# Nanobody Recognition of a Luciferase-like Domain

The target is a luciferase-like domain-containing protein from Nonomuraea.

Target sequence: MLQLAAERACGAHPLGMPVKHTHRARSLLGPQALLAVTQLVVLDSSRARAAELARAYAAAALPNRLALLRDLGFDDATSLSDRPVDALVATGGPEDIARRVELHLDAGADHVSLHVLTATPDEPPLRQWHELAAQLL

Starting nanobody, the first working design: EVQLVESGGGLVQAGESLRLSCAASGSSNFYFAMGWYRQPPGKQREGVAAIIYQMPIVYAESVKGRFAISKANAKNTVYLQMNSLRPEDTAVYYCKVLRGSTHYWGQGTQVTVSS

Computed backbone of the complex, before any changes:
């Protein structure tokens, strides 16, 4: 279960939504409201494991997001092709994650939180953090 | 583009302290990672410490407990407090930031620790 409870104050706190959704949310909220987004990331150095985990999340998220994804231009979201999966979950190295954070900020987010998806969600993602750090050091 | 201005290097005796600073300037006030690297004489460049967005601070094992990295967000400046310096810490120290998909390096500042 990858669902996170979001708490609302003044503004919106989208969870696991594409950058295009951040842009739309800012337009709807106007310039003053808080827009704090959570970006899901997979930090696994194995491309195969990262893709598998990203697709598993996308499949689980799809029932609640299909109409929105289609409105955002992801017409083939049910196929779980790379385009809609990549829109929901950021994978890759530190450069890829950094770019995704900046895309949300540029689209109008005030804050971007990272949530690391792992195969063992009961454990803190310490190995994943160390792997990212090693690629930077 | 990002410009990095490093300062604080010099010659010190073993056991003394130095504080390095690196000011980042450019069109952005967001940097996904900011860190310090060093190149000892005749060796490859190695990571020393980094602050990574929303992740624990990381240190090389050889400097844990002696060095502390910190950041002043209002100035886009990262610091390296280097305590209990050893001759082995002698190196050119470089600041690096990650902005977008690009790594930007400072020109380096010499730290020399004499015994």
């Amino acid at each position: 279960m990858l669902q996170l409870a979001a708490e609302r104050a003044c503004g919106a706190h989208p969870l696991g939504m594409p950058v295009k959704h951040t842009h739309r949310a800012r337009s709807l909220l106007g310039p003053q409201a808080l827009l704090a987004v959570t970006q899901l990331v997979v930090l696994d150095s194995s491309r195969a494991r990262a893709a598998e985990l990203a697709r598993a999340y996308a499949a689980a998220a799809l029932p609640n997001r299909l109409a929105l994804l289609r409105d955002l231009g992801f017409d083939d979201a049910t196929s779980l092709s790379d385009r809609p999966v990549d829109a929901l979950v950021a994978t890759g190295g530190p450069e890829d994650i950094a770019r995704r954070v900046e895309l949300h900020l540029d689209a109008g987010a005030d804050h971007v939180s990272l949530h690391v998806l792992t195969a063992t969600p009961d454990e803190p993602p310490l190995r994943q953090w160390h792997e990212l750090a090693a690629q930077l050091l | 583009e990002v410009q990095l201005v490093e300062s604080g290097g010099g010659l010190v005796q073993a056991g003394e302290s130095l504080r390095l600073s690196c000011a980042a300037s450019g069109s952005s006030n967001f940097y996904f990672a900011m860190g310090w690297y060093r190149q000892p004489p005749g060796k490859q460049r190695e990571g020393v410490a980094a602050i990574i967005y929303q992740m624990p601070i990381v240190y090389a094992e050889s400097v844990k407990g002696r060095f502390a990295i910190s950041k002043a967000n209002a100035k886009n400046t990262v610091y390296l407090q280097m305590n209990s310096l050893r001759p082995e810490d002698t190196a050119v120290y470089y600041c690096k930031v990650l902005r977008g998909s690009t790594h930007y390096w400072g020109q380096g500042t010499q730290v020399t620790v004499s015994s």

All structures and outcomes below are computed, not measured: they reflect how good each interface is predicted to be, and no experiment stands behind them.

## 1. Phe30Glu + Tyr53Thr + Pro56Ser + Gly100Pro

This design combines four mutations, Phe30Glu, Tyr53Thr, Pro56Ser and Gly100Pro, and is predicted to weaken binding greatly. In the working design, Phe30 in CDR1 packs against the target's Val101, Glu102 and Leu105. In CDR2, Tyr53 lies on Val101, Val112 and Leu114 and hydrogen-bonds to the backbone of Val112, while Pro56 rests on Trp129. Gly100 in CDR3 offers a backbone hydrogen bond to Glu102. The model cannot place the new side chains reliably. Glu30 may contribute by bringing negative charge near Glu102, but the four effects cannot be separated. The working design stays as it was.

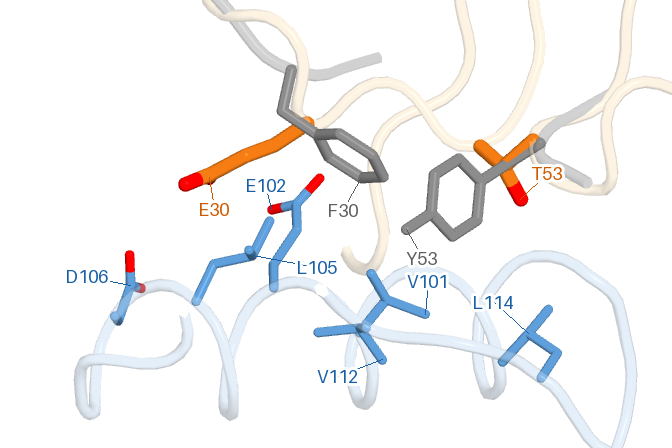
Phe30Glu and Tyr53Thr, old side chains in gray and new ones in orange, laid onto the earlier pose beside the target's Val101, Glu102, Leu105, Asp106, Val112 and Leu114 in blue. Only one of the repeated predictions is pictured each time, with dashes for its possible hydrogen bonds; the text follows the consensus of the predictions, so the two can differ.

## 2. Phe32Asn + Lys96Ile

Phe32Asn and Lys96Ile together are predicted to weaken binding plainly. Phe32, in CDR1, packs on the target's Pro94, Ile97 and Ala98; Lys96, in CDR3, hydrogen-bonds to the backbone of Leu136. With both changed, the nanobody is modelled in a different pose. Asn32 now meets the target's Tyr57 and Pro121 and hydrogen-bonds to Tyr57 and to the backbone of Thr118 and Ala119, while Ile96 has no lasting contact. A polar asparagine probably suits the original apolar patch poorly. Neither mutation is kept.

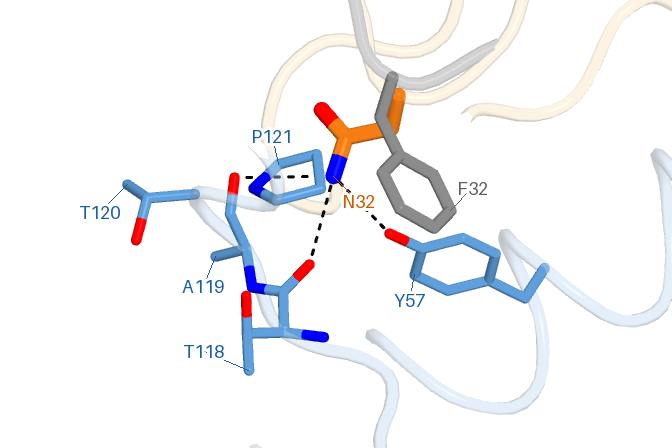
Phe32Asn in its new pose, with the old binder laid over it, near the target's Tyr57, Thr118, Ala119, Thr120 and Pro121.

## 3. Arg99Tyr

Arg99Tyr, a single mutation in CDR3, is predicted to weaken binding greatly. Arg99 packs on the target's Glu102 and forms a salt bridge with it. Tyrosine has no positive charge with which to replace that bridge, a likely reason for the loss, although the new side chain's position is itself uncertain. Arginine stays in the working design.

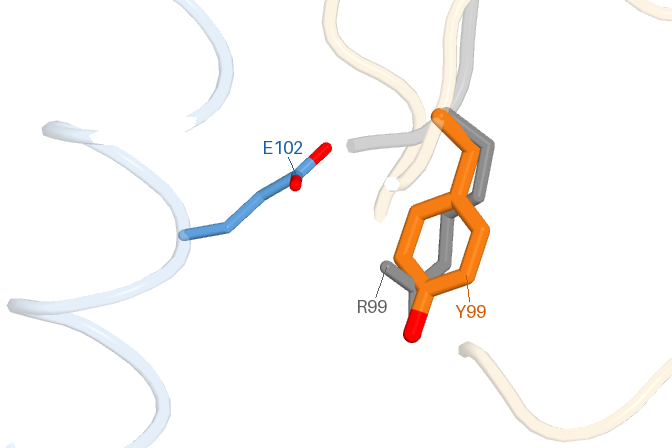
Arg99Tyr beside the target's Glu102.

## 4. Leu98Ala

Leu98Ala, also in CDR3, is predicted to leave binding about unchanged. Leu98 packs on the target's Pro94, Glu95 and Ala98, whereas the much smaller alanine only grazes Leu136. The pose shifts: Phe30 gives up Val101 and Glu102 but gains His111, and Phe32 trades Pro94 for Val101 and Leu114. These new apolar contacts may make up for the shortened side chain. The working design keeps leucine.

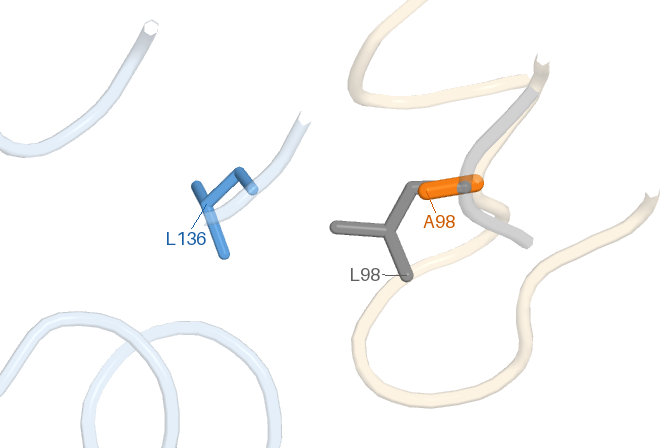
Leu98Ala in its shifted pose, with the old binder laid over it, near the target's Leu136.

## 5. Phe32Met + Val58Phe

Phe32Met and Val58Phe, tried together, are predicted to weaken binding greatly. Phe32 covers the target's Pro94, Ile97 and Ala98, and Val58, at the far end of CDR2, packs on Ala133 and Leu137. Neither replacement can be placed with confidence. Phenylalanine is bulkier than valine and may crowd position 58, but this pair cannot show which mutation does the harm. Both are dropped.

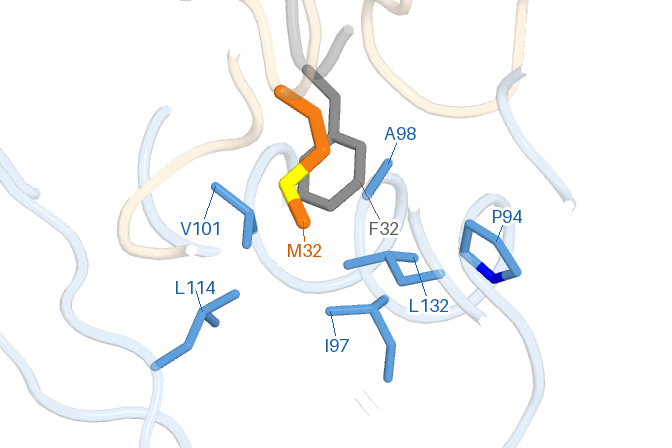
Phe32Met near the target's Pro94, Ile97, Ala98, Val101, Leu114 and Leu132.

## 6. Phe30Tyr + Phe32His + Pro56Arg + Gly100Ala

The mutations Phe30Tyr, Phe32His, Pro56Arg and Gly100Ala are predicted, as a set, to weaken binding greatly. They alter the contacts of Phe30 with the target's Val101, Glu102 and Leu105, of Phe32 with Pro94, Ile97 and Ala98, and of Pro56 with Trp129, as well as the residue whose backbone bonds to Glu102. The resulting interface is too uncertain to read. Histidine is more polar than phenylalanine, which may count against it on an apolar surface, though the blame could lie with any of the four. The working design is unchanged.

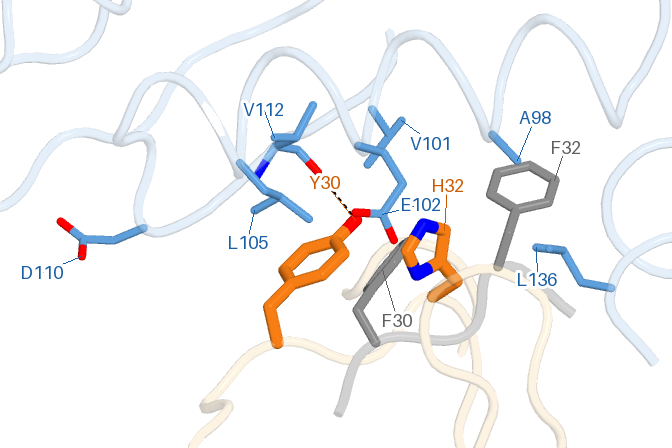
Phe30Tyr and Phe32His near the target's Ala98, Val101, Glu102, Leu105, Asp110, Val112 and Leu136.

## 7. Ser101Gly

Ser101Gly, in CDR3, is predicted to strengthen binding. Ser101 makes only light contact with the target's Glu95 and Arg99; Gly101 touches these and Glu102 just as lightly. Elsewhere, Met55 gains Ala133, but Phe32 loses Pro94, Tyr37 loses its packing on Leu136 and Tyr53 loses Leu114. The contacts therefore do not explain the gain. Gly101 is carried forward into the working design.

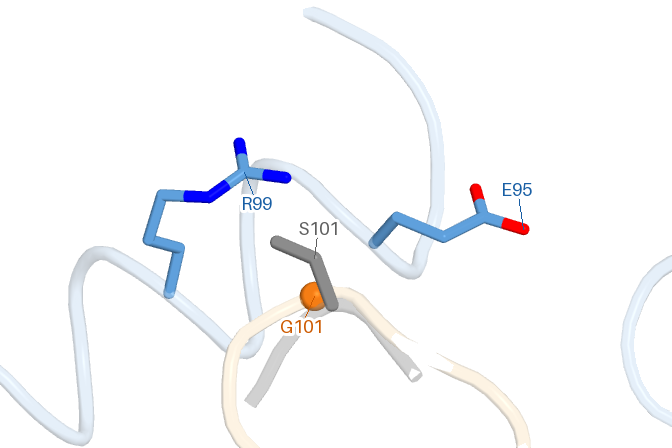
Ser101Gly beside the target's Glu95 and Arg99.

## 8. Tyr53Phe

Tyr53Phe, in CDR2, is predicted to make little difference to binding. Tyr53 packs on the target's Val101 and Val112 and hydrogen-bonds to the backbone of Val112. Phe53 loses that bond and the Val101 contact, but keeps Val112 and reaches Leu114, which Gln54 now also meets. The added apolar contact plausibly offsets the missing hydrogen bond. Tyrosine remains for now.

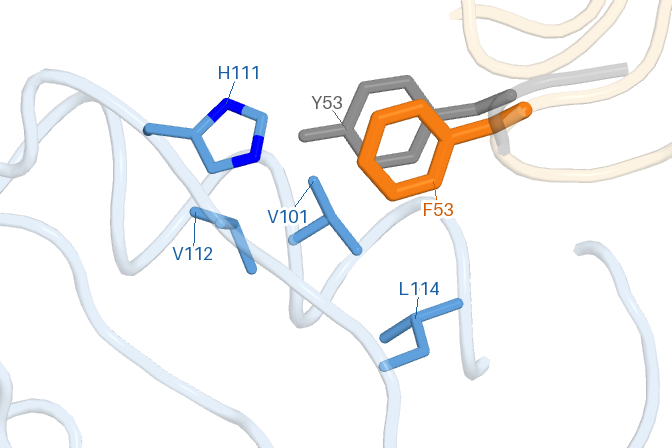
Tyr53Phe near the target's Val101, His111, Val112 and Leu114.

## 9. Ala50Val + Tyr53Gln + Met55Ile + Gly101Asn

Ala50Val, Tyr53Gln, Met55Ile and Gly101Asn together are predicted to weaken binding greatly. Before the change, Ala50 lightly touches the target's Leu136 and Leu137, Tyr53 packs on Val101 and Val112, Met55 packs on Trp129 and Ala133, and Gly101 skims Glu95, Arg99 and Glu102. No dependable placement emerges for the replacements. Gln53 lacks the aromatic ring that lies on the valines, one possible weakness among four entangled changes. None is retained.

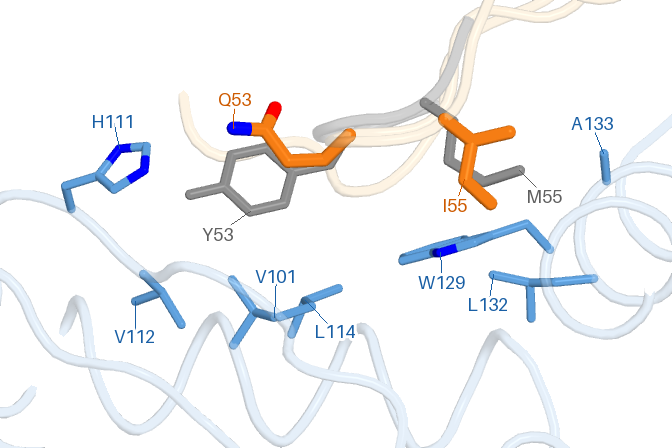
Tyr53Gln and Met55Ile laid onto the earlier pose, near the target's Val101, His111, Val112, Leu114, Trp129, Leu132 and Ala133.

## 10. Leu98Trp + Arg99Val

Leu98Trp with Arg99Val is predicted to weaken binding greatly. Trp98 still packs on the target's Pro94 and Glu95, exchanging Ala98 for Leu136. Val99 merely brushes Glu102, where Arg99 had packed and formed a salt bridge. Some neighbors gain contacts, but Tyr53 loses Val112 and Met55 loses Ala133. Losing the positive charge at 99 is a likely cause, though tryptophan's part remains unknown. The working design keeps Leu98 and Arg99.

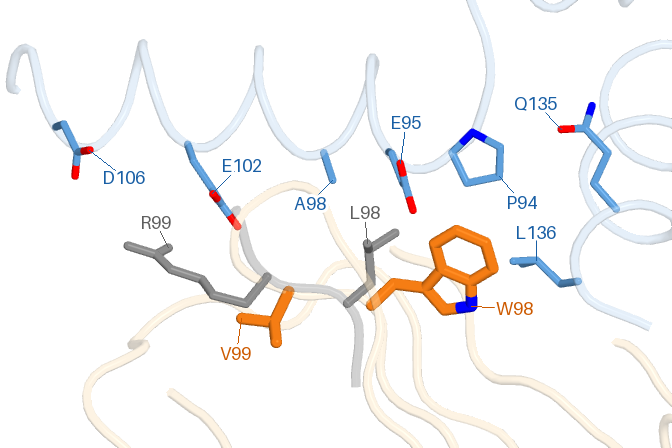
Leu98Trp and Arg99Val near the target's Pro94, Glu95, Ala98, Glu102, Asp106, Gln135 and Leu136.

## 11. Asn29Ser + Ala33Gly + Gly101Ser + Thr102Val

Asn29Ser, Ala33Gly, Gly101Ser and Thr102Val are predicted, in combination, to weaken binding greatly. In the working design, Asn29 and Thr102 have no lasting contact with the target, Ala33 just reaches Leu136, and Gly101 lies lightly against Glu95, Arg99 and Glu102. The model gives no trustworthy position for the new residues. Such modest contacts do not account for so large a drop, and its source stays open. All four mutations are set aside.

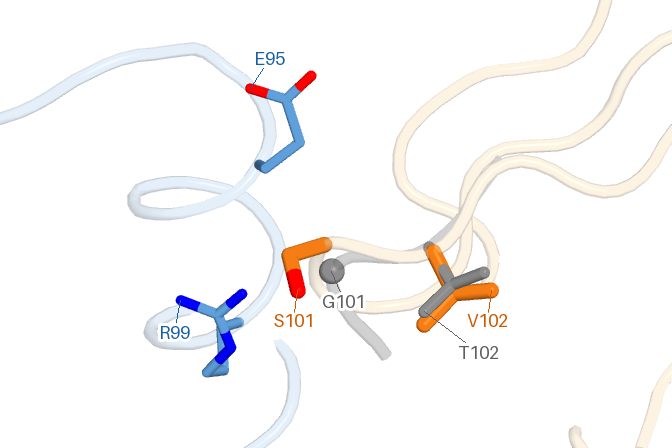
Gly101Ser and Thr102Val laid onto the earlier pose, beside the target's Glu95 and Arg99.

## 12. Arg99Lys + His103Arg

Arg99Lys and His103Arg, both in CDR3, are together predicted to weaken binding greatly. Lys99 keeps the salt bridge with the target's Glu102 but loses the packing around it. His103 had packed on Glu95 and hydrogen-bonded to it; Arg103 instead forms a salt bridge with Glu95 and hydrogen-bonds to the backbone of Gln135. Opposite charges alone apparently do not make up for the original fit. Neither change is kept.

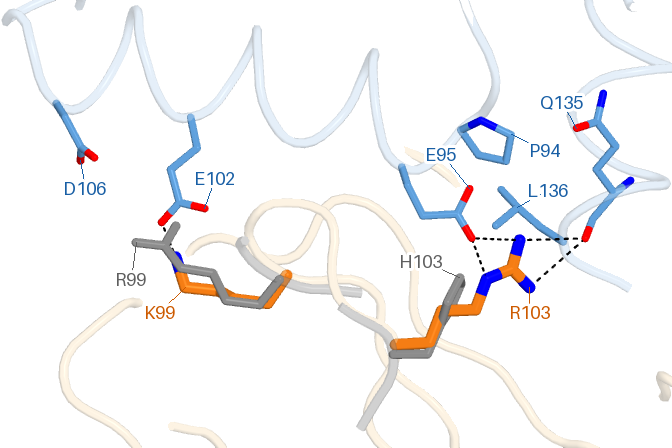
Arg99Lys and His103Arg near the target's Pro94, Glu95, Glu102, Asp106, Gln135 and Leu136.

## 13. Ile52Phe + Tyr53Thr + Met55Tyr + Val58Ile

Four CDR2 mutations, Ile52Phe, Tyr53Thr, Met55Tyr and Val58Ile, are jointly predicted to weaken binding greatly. Phe52 keeps the target's Ala133 and Leu136 and adds Trp129 and Leu132, while Ile58 adds Ala133 to Leu137. Against this, Thr53 has no steady contact, Tyr55 only skims Trp129, and Gln54 loses its hydrogen bond to the backbone of Val112. Threonine is probably too small to replace tyrosine's coverage, but no single mutation can be held responsible. The working design stands.

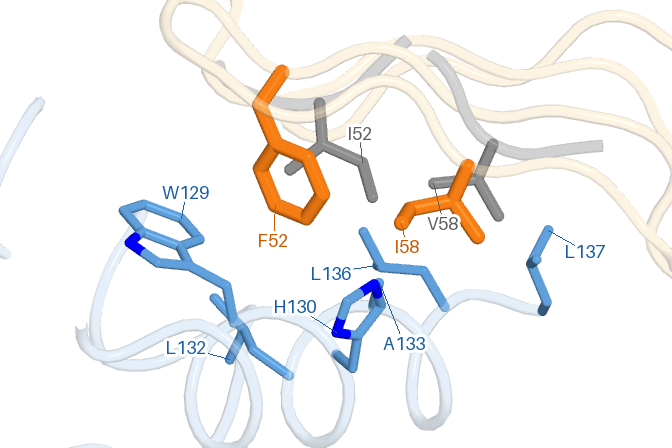
Ile52Phe and Val58Ile near the target's Trp129, His130, Leu132, Ala133, Leu136 and Leu137.

## 14. Phe32Met

Phe32Met, now tried alone, is predicted to weaken binding greatly. In the working design, Phe32 packs on the target's Ile97, Ala98, Val101, Leu114 and Leu136; Met32 keeps only Ile97 and Ala98. Phe30 and Arg99 also lose packing on Glu102, and Met55 loses Ala133. Methionine is apolar too, so the aromatic ring itself seems to matter here. Phenylalanine stays.

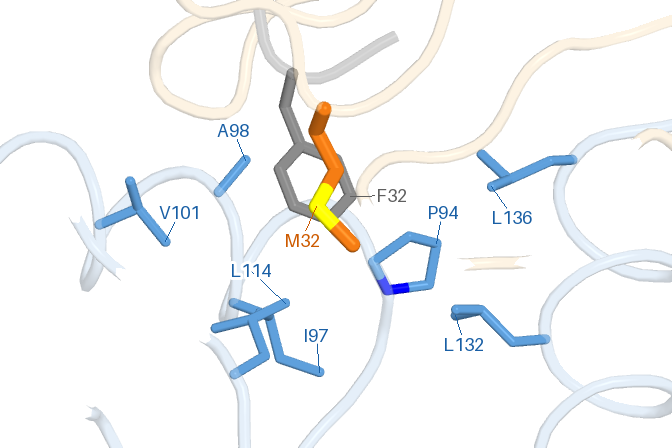
Phe32Met near the target's Pro94, Ile97, Ala98, Val101, Leu114, Leu132 and Leu136.

## 15. Ala33Met + Met55Leu

Ala33Met in CDR1 and Met55Leu in CDR2 are together predicted to strengthen binding. Ala33 barely meets the target's Leu136, whereas Met33 packs on it properly. Leu55 holds the same contacts as Met55, on Trp129 and Ala133. The larger apolar side chain at 33 is a plausible source of the gain, though the pair was not split. Both mutations enter the working design.

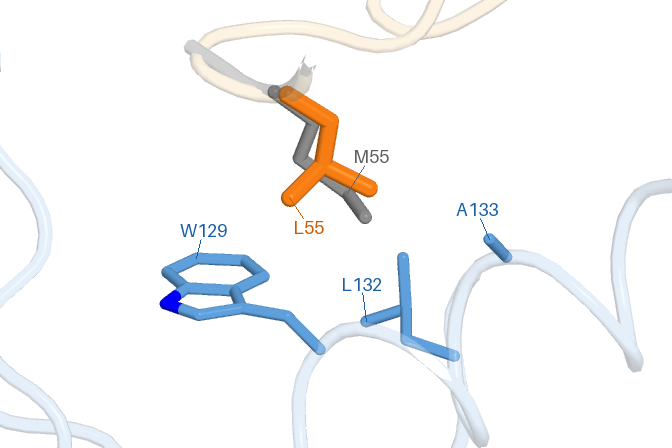
Met55Leu near the target's Trp129, Leu132 and Ala133.

## 16. Tyr53Phe + Ile57Pro + Thr102Val + His103Tyr

Tyr53Phe, Ile57Pro, Thr102Val and His103Tyr are predicted, as a group, to strengthen binding. Phe53 gives up the hydrogen bond to the backbone of Val112 but packs on the target's Val101, Val112 and Leu114. Tyr103 keeps both the hydrogen bond to Glu95 and the packing there, and adds Leu136. Pro57 and Val102 have no steady contact. Gln54 gains Trp129 but loses its bond to the backbone of Val112. Wider apolar contact from the two aromatic residues may help, but the credit cannot be divided. All four are carried forward.

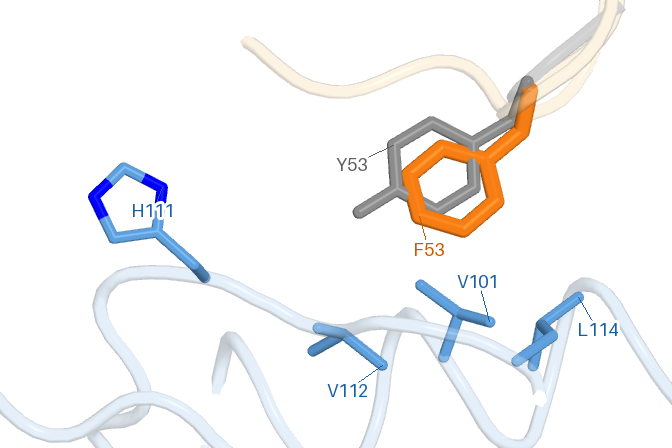
Tyr53Phe near the target's Val101, His111, Val112 and Leu114.

## 17. Phe30Asn + Tyr59Ile + Gly100Lys + Tyr103Asn

Phe30Asn, Tyr59Ile, Gly100Lys and Tyr103Asn are together predicted to weaken binding greatly. They replace Phe30 on the target's Val101, Glu102 and Leu105, Tyr59 where it grazes Leu137, Gly100 at its backbone bond to Glu102, and Tyr103 on Glu95 and Leu136. The new arrangement is not modelled reliably. Asparagine, small and polar, likely covers apolar surface less well at 30 and 103, but the shares are unknown. The working design is retained.

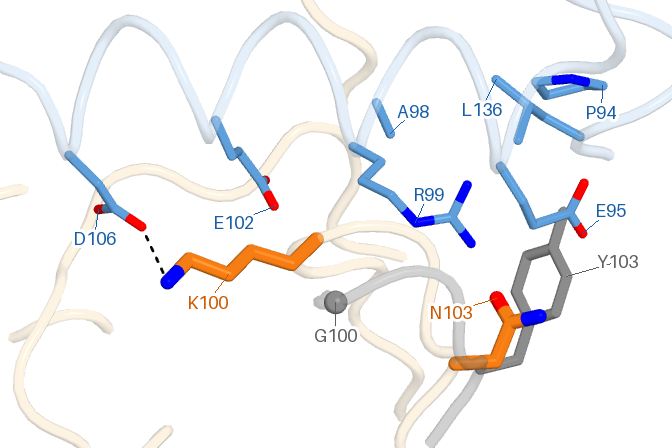
Gly100Lys and Tyr103Asn near the target's Pro94, Glu95, Ala98, Arg99, Glu102, Asp106 and Leu136.

## 18. Gly101Glu

Gly101Glu is predicted to leave binding about the same. Gly101 only skims the target's Glu95, Arg99 and Glu102, while Glu101 packs on Glu95 and Arg99. Its negative charge suits Arg99 but also comes close to Asp96, so attraction and repulsion may roughly cancel. Glycine is kept.

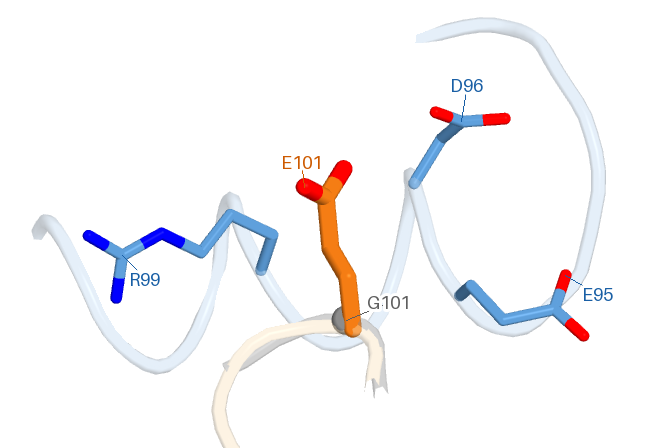
Gly101Glu near the target's Glu95, Asp96 and Arg99.

## The final design

The best design is the one reached with the Tyr53Phe + Ile57Pro + Thr102Val + His103Tyr set, which also carries Ser101Gly, Ala33Met and Met55Leu. It is predicted to bind far more strongly than the starting nanobody.

Final sequence: EVQLVESGGGLVQAGESLRLSCAASGSSNFYFMMGWYRQPPGKQREGVAAIIFQLPPVYAESVKGRFAISKANAKNTVYLQMNSLRPEDTAVYYCKVLRGGVYYWGQGTQVTVSS

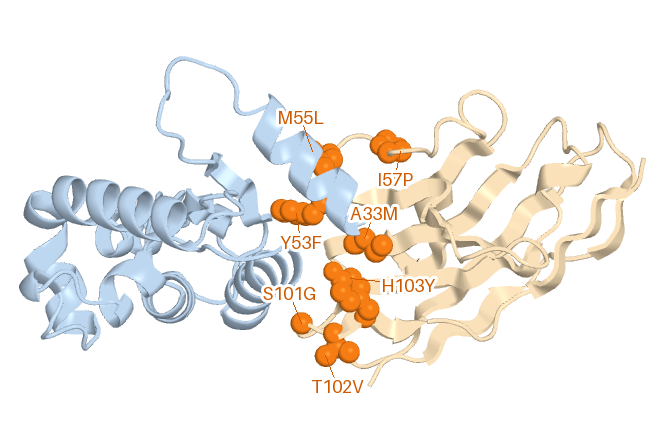
The whole final complex, target in pale blue and nanobody in pale orange, with side chains that differ from the start shown as orange spheres.

## What this target wants from a binder

The predictions favor an apolar, partly aromatic surface with a positive charge at one edge. Phe32 is the clearest case: methionine alone is costly there, and asparagine and histidine appear only in weakened designs. Phe30 also looks worth keeping, though its replacements were never tested alone.

In CDR2, position 53 favors an aromatic side chain. Tyrosine and phenylalanine are nearly equivalent, while threonine and glutamine occur only in failed combinations. Methionine or leucine suits position 55, against the target's Trp129, and Ile52 and Val58 are best left alone, since larger residues there came only with losses. Met33 is a promising apolar contact for Leu136.

In CDR3, Arg99 should stay: tyrosine alone is costly, and keeping only the charge, with lysine, did not rescue a double mutant. Position 98 tolerates alanine. Gly100 is prudent to keep, as every set that replaced it did badly. Glycine is favored over serine at 101, for reasons the contacts do not show, and glutamate adds nothing there. Tyrosine at 103 combines a hydrogen bond to Glu95 with apolar packing, though its own share of the gain is unproven.

Above all, avoid polar or undersized side chains at 30, 32 and 53, and avoid giving up the positive charge at 99.